User: The target is a YmaF family protein from a Bacillota bacterium: MREKYTKHVHAYGTRVSFVRDHDHLMLGVSGTPRPLSGNDHDHMISGRTTFDAGHFHTYSVSTGPSVRIWHTQHIHYYEGETDVALEHKHSFADNTERAPYDTSPYDTSYD

The starting binder is this nanobody: QVQLAETGGGLVQPGGARTLSCAASESISSFIGLGWYRQAPGKPRELVAEISRIGRTEYGDSLKGRFTISRDNAANTVNLQMNNLAPEDTALYYCNAKRVRRYELYDYWGQGTQVTVSS

The two are predicted to dock like this:
């Protein structure tokens, strides 16, 4: 008998690099887990920045693998650049907010 | 080189309240998590409370409801309000800050502040 679970996601928020006398915020929620080797996973982070200085940028990146922080809680590092808008782009690097792994590593009673 | 300084410990009577404060040498907005842990003699260190950059909180299972964590970005502190204290809350309370750079977790700890609840 197996317990049902909902695939997890991560909130994120970061400020992109200051370029041409402005910056933007990236705010959102990641996609669901995408499998990596070793029973690990990553996520997609995509969306639009905030509207600043008369425009916004789009972005789409994969996170790195999970980094456990406490018990079942983990985060992911991400970095990249926005798409070009108005002949420029911004860089970013940050970590997601925490979320639990989909399967508790402390509960081995499933079968 | 992150430095964390706890204040607010001391002797308190059962049922009493106390606020612990932790000042950081760097902006607290730079950490992915800030929190409090405690350790009584002969026992393992345990989570008391943690708060994320966006204000999401987590509490130790037996402590929820009596303790409240908060952050003060203007004062650059993370605070723990403890209510209805009991002798089992006697411990050395540590401030903790977590940073992840790329794929490495960095834990920073204060020296701790003693809270003693008289029996």

Where do they meet?

Reply: The site is mostly strand, with a hydrophobic patch at target I69, W70, I75 and Y77 and a polar stretch from D94 to R98. The binder's CDR2 faces the polar stretch, CDR1 and CDR3 reach the patch, and its framework covers target W70. Numbering is sequential along each chain and follows no antibody scheme. All structures and outcomes here are computed, and none reflects a measured affinity.

User: What happens with R56->T, R102->N and L105->H in the binder?

Reply: R56 forms a salt bridge with target E97 and a hydrogen bond to the backbone of target R98, while R102 and L105 rest against target Y77 and I69. Predicted binding is weaker. The variant has no reliable placement, so the cost could come from lost charge pairing, lost packing or both.

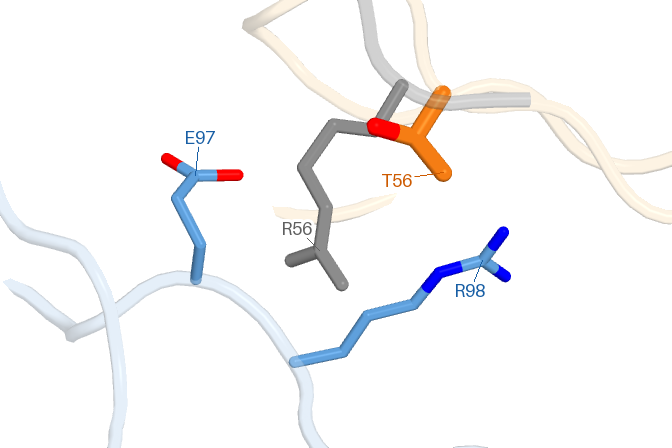
R56->T is shown near target E97 and R98, with the old side chain gray, the new one orange and target residues blue. Only one of the repeated predictions is pictured each time, with dashes for its possible hydrogen bonds; a bond that most other predictions lack is treated as absent in the text.

User: How about I32->W, S52->L, I54->Q and R102->L?

Reply: I32 nestles against target I69, I75 and N95. S52 hydrogen-bonds to target E97, I54 leans on that same glutamate, and R102 meets target Y77. The modelled interface deteriorates sharply, leaving no dependable structure. Leucine cannot supply serine's hydrogen bond, which may contribute.

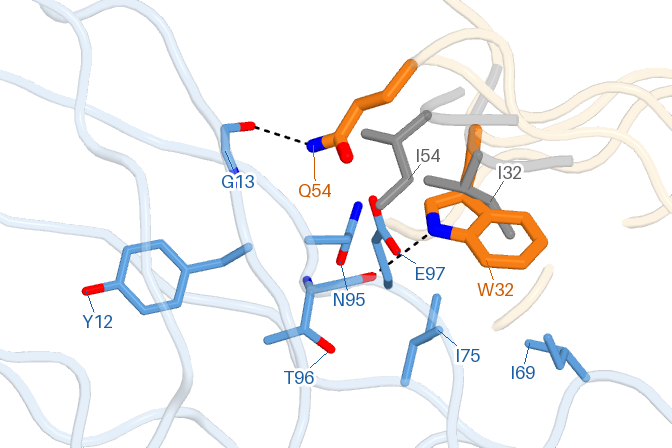
I32->W and I54->Q appear with target I69, I75, N95 and E97.

User: And R56->I alone?

Reply: This CDR2 arginine pairs with target E97 and bonds to the backbone of target R98, though it lies near that residue's positive charge. The replacement is predicted to destabilize the complex. New contacts are uncertain, but in this background the arginine's polar interactions seem to outweigh any repulsion.

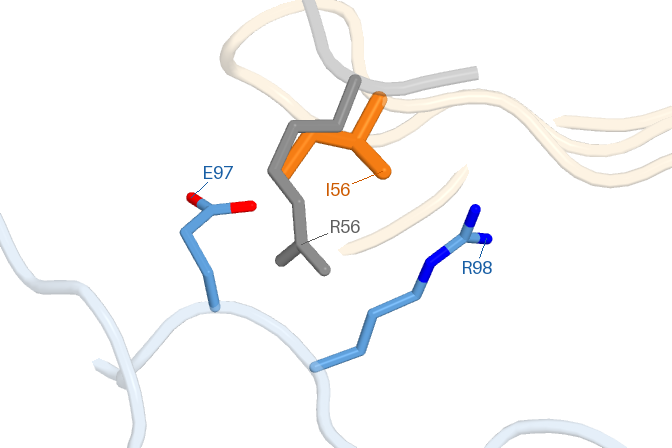
R56->I is drawn beside target E97 and R98.

User: What of I32->R, R53->I, K98->F and Y103->R?

Reply: I32 sits on the hydrophobic patch, and R53 makes a salt bridge to target D94 and a hydrogen bond to the backbone of target N95. Binder K98 grazes target I69, while Y103 covers target G64, P65 and Y77. This set is predicted to be severely damaging. No trustworthy arrangement emerges, though removing a salt bridge and putting charge beside nonpolar residues are both plausible costs.

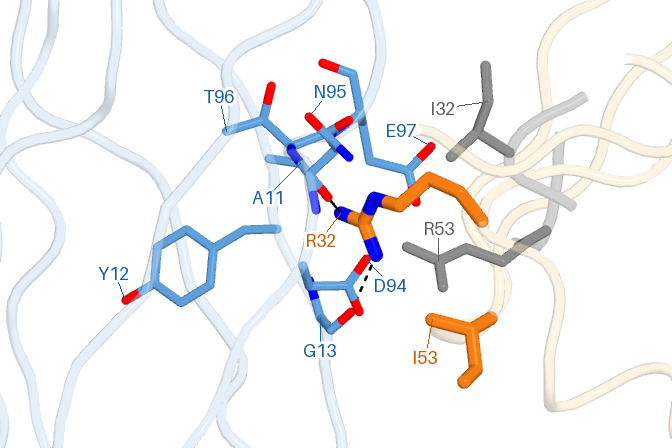
I32->R and R53->I are shown with target Y12, D94, N95 and E97.

User: Suppose the replacements are R53->M, V100->N, R102->V and L105->F.

Reply: R53 pairs with target D94. In CDR3, V100 touches target I75 and N95 and bonds to the latter through its backbone, while R102 and L105 contact target Y77 and I69. The variant underperforms badly in silico and cannot be placed with confidence. Methionine lacks arginine's charge, and asparagine may suit the hydrophobic patch less well than valine.

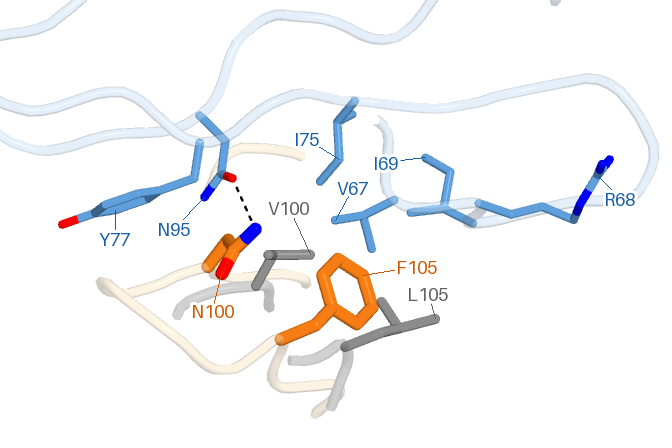
V100->N and L105->F appear among target V67, I69, I75 and N95.

User: What do I32->E, I54->G and V100->I do?

Reply: I32 and V100 both lie against target I75 and N95, and I54 against target E97. The modelled interface deteriorates. Without a settled geometry, I can only suggest that a carboxylate fits the nonpolar surface poorly or that glycine gives up useful packing.

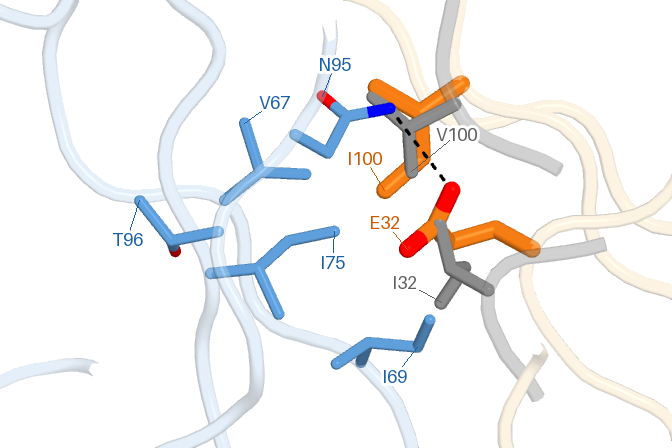
I32->E and V100->I are drawn with target I69, I75 and N95.

User: How does the combination R53->Q, R56->S and R102->I fare?

Reply: These arginines engage target D94, E97 and Y77, respectively. Predicted binding is much weaker, with no clear bound position. A likely reason is that neutral side chains cannot maintain the salt bridges between CDR2 and the target's acids.

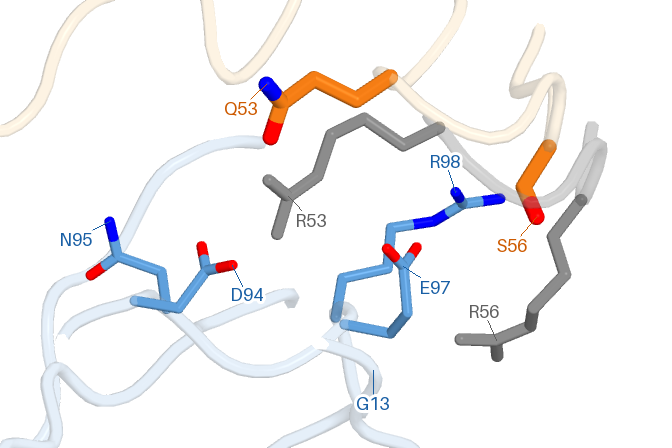
R56->S and R53->Q are shown near target D94, N95, E97 and R98.

User: What about T57->A?

Reply: T57 in CDR2 uses its backbone to hydrogen-bond with target R98. The replacement is predicted to be tolerated, with essentially no change, so the starting design remains the incumbent, the best so far. Alanine only brushes target R98, and binder R56 no longer sits close to that like charge. The threonine side chain appears to contribute little.

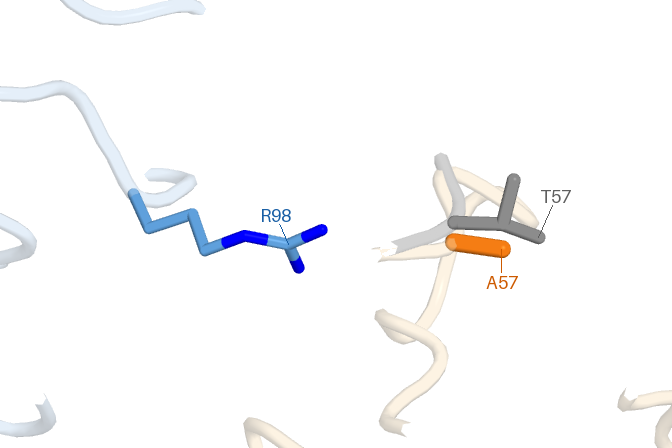
T57->A appears beside target R98.

User: And R53->Y by itself?

Reply: R53 reaches target D94 and the backbone of target N95. Tyrosine here is predicted to destabilize the complex greatly. Its contacts are unresolved, but this variant isolates the position and suggests that a large, neutral ring cannot stand in for arginine.

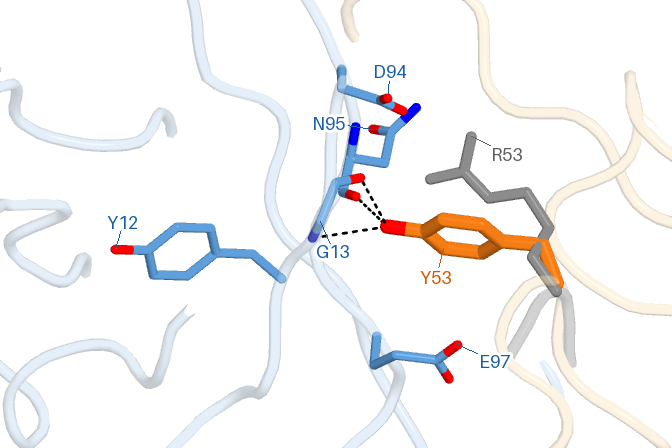
R53->Y is drawn with target Y12, G13, D94 and N95.

User: What follows from I32->W, S52->I and R56->H?

Reply: I32 contacts target I69, I75 and N95, while S52 and R56 both make polar contacts with target E97. The combination is predicted to be highly damaging, and no credible complex results. The glutamate may be left short of partners, although the tryptophan's effect cannot be separated out.

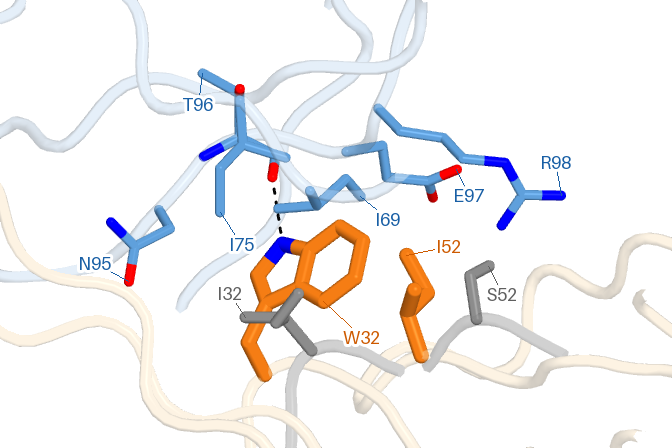
I32->W and S52->I are shown with target I69, I75, N95 and E97.

User: How does R53->Q do alone?

Reply: The contacts at stake are again with target D94 and the target N95 backbone. Predicted binding is far weaker, and the binder's placement is uncertain. Glutamine can donate hydrogen bonds but is shorter and uncharged, so arginine's charge and reach probably matter.

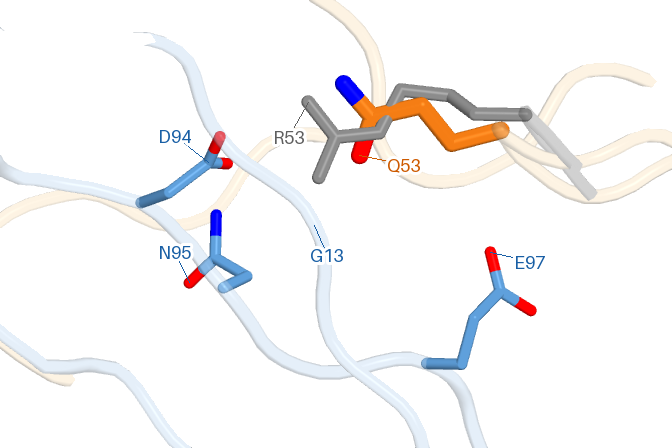
R53->Q appears near target G13, D94, N95 and E97.

User: What about S29->F, I32->T, R101->I and Y103->V?

Reply: S29 and R101 have no consistent target contact. I32 touches target I69, I75 and N95, and Y103 touches target G64, P65 and Y77. The modelled interface improves greatly, and this variant becomes the incumbent.

T32 stays against target I75 and N95 and adds a hydrogen bond to the target T96 backbone. V103 rests on target P65, I101 skims target Y77, and F29 finds no lasting partner. Elsewhere, binder E50 gains a salt bridge with target R98, and I54 a backbone hydrogen bond to target E97. The hydrogen bonds from R53 to target N95 and from T57 to target R98 disappear, as does V100's packing against target N95. Smaller side chains at 32 and 103 may let the binder settle differently, but no single replacement can take the credit.

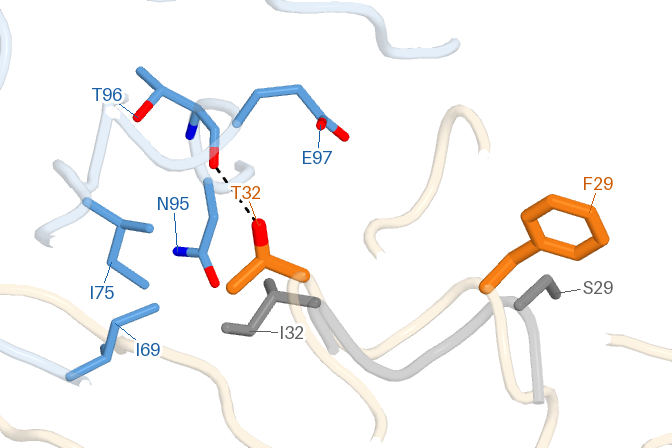
I32->T and S29->F are drawn with target I75, N95 and T96.

User: On that incumbent, what does G33->R do?

Reply: G33 in CDR1 makes no persistent contact with the target. The replacement is predicted to be advantageous and is carried forward. R33 lies along target R98 despite their like charges. Binder I54 gains packing with target G13, and R56 with target E97. Meanwhile, T32 loses its contacts with target I75 and T96, and E50 loses its salt bridge. Added packing may outweigh these losses, but the contacts do not clearly explain the gain.

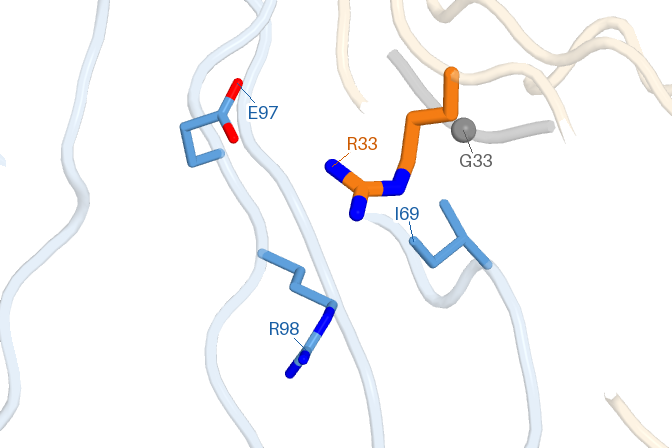
G33->R is shown with target I69, E97 and R98.

User: What happens with R53->N, E58->T and V100->G?

Reply: R53 and E58 form salt bridges with target D94 and R98, respectively. V100 sits against target V67 and I75 and keeps its backbone bond to target N95. In silico, the variant underperforms the incumbent by a wide margin and has no reliable placement. Losing R53 could be enough, judging by the earlier single replacements, though the other changes also remove a charge and nonpolar surface.

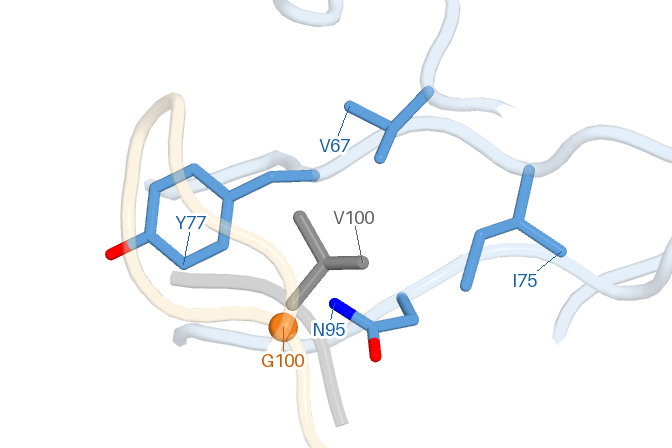
V100->G appears with target V67, I75, Y77 and N95, with the variant laid onto the earlier design's pose.

User: And T32->I, I54->Y and L105->Y?

Reply: T32 contacts target N95, I54 touches target G13 and E97, and L105 meets target I69. Together the replacements are predicted to destabilize the complex severely, so the incumbent stays. No new contacts can be trusted. The tyrosines may be too bulky where aliphatic side chains fit, but neither is tested alone.

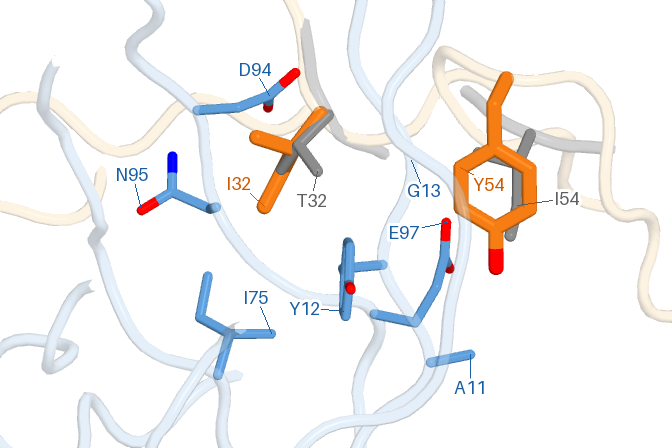
I54->Y and T32->I are drawn with target G13, I75, N95 and E97.

User: How about T32->F, R56->L and R102->F?

Reply: T32 rests against target N95 and R102 against target Y77. In this incumbent, R56 simply lies against target E97 without a salt bridge. Predicted binding is stronger, making this variant the incumbent.

L56 keeps the contact with target E97, F102 meets target P65, and F32 has no stable target contact. Binder R33 leaves target R98 to form a salt bridge with target E97 and a hydrogen bond to the target T96 backbone. Y37 gains a hydrogen bond to target R98, while S52 loses its bond to target E97. R33 may now fill R56's original role, which would explain why leucine is accepted here although isoleucine is costly in the starting design. The individual effects remain unseparated.

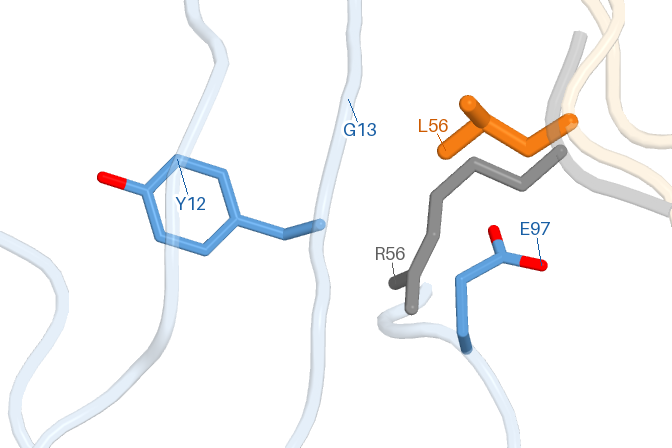
R56->L is shown with target Y12, G13 and E97, with the old binder laid onto the new pose.

User: Which design comes out best overall?

Reply: It is the current incumbent: QVQLAETGGGLVQPGGARTLSCAASESIFSFFRLGWYRQAPGKPRELVAEISRIGLTEYGDSLKGRFTISRDNAANTVNLQMNNLAPEDTALYYCNAKRVIFVELYDYWGQGTQVTVSS

Relative to the start, it carries S29->F, I32->F, G33->R, R56->L, R101->I, R102->F and Y103->V. Its predicted binding is far stronger, and its interface is modelled with confidence.

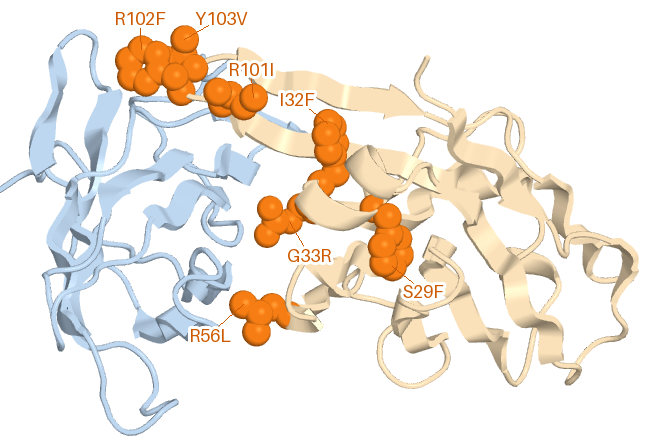
The whole final complex has the target in pale blue and the binder in pale orange, with side chains that differ from the start as orange spheres.

User: What does this target want from a binder?

Reply: The predictions favor arginines facing its acidic residues. The clearest case is binder R53, which pairs with target D94 and, in the final model, hydrogen-bonds to target T14. Target E97 takes its partner from binder position 56 at first and from 33 in the end. Target R98 is met by binder E50, E58 and Y37.

Around these, the predictions favor nonpolar packing: binder V100 on target V67 and I75, L105 on target I69, I101 on target Y77, F102 and V103 on target P65, and I54 on target G13 and T14. Framework Y37, R45 and W109 surround target W70.

They argue against replacing R53, or removing R56 while it is the only positive partner for target E97. Replacements at binder 52, 54, 100 and 105 also deserve caution, though they appear only in unfavorable combinations and their separate costs are unknown.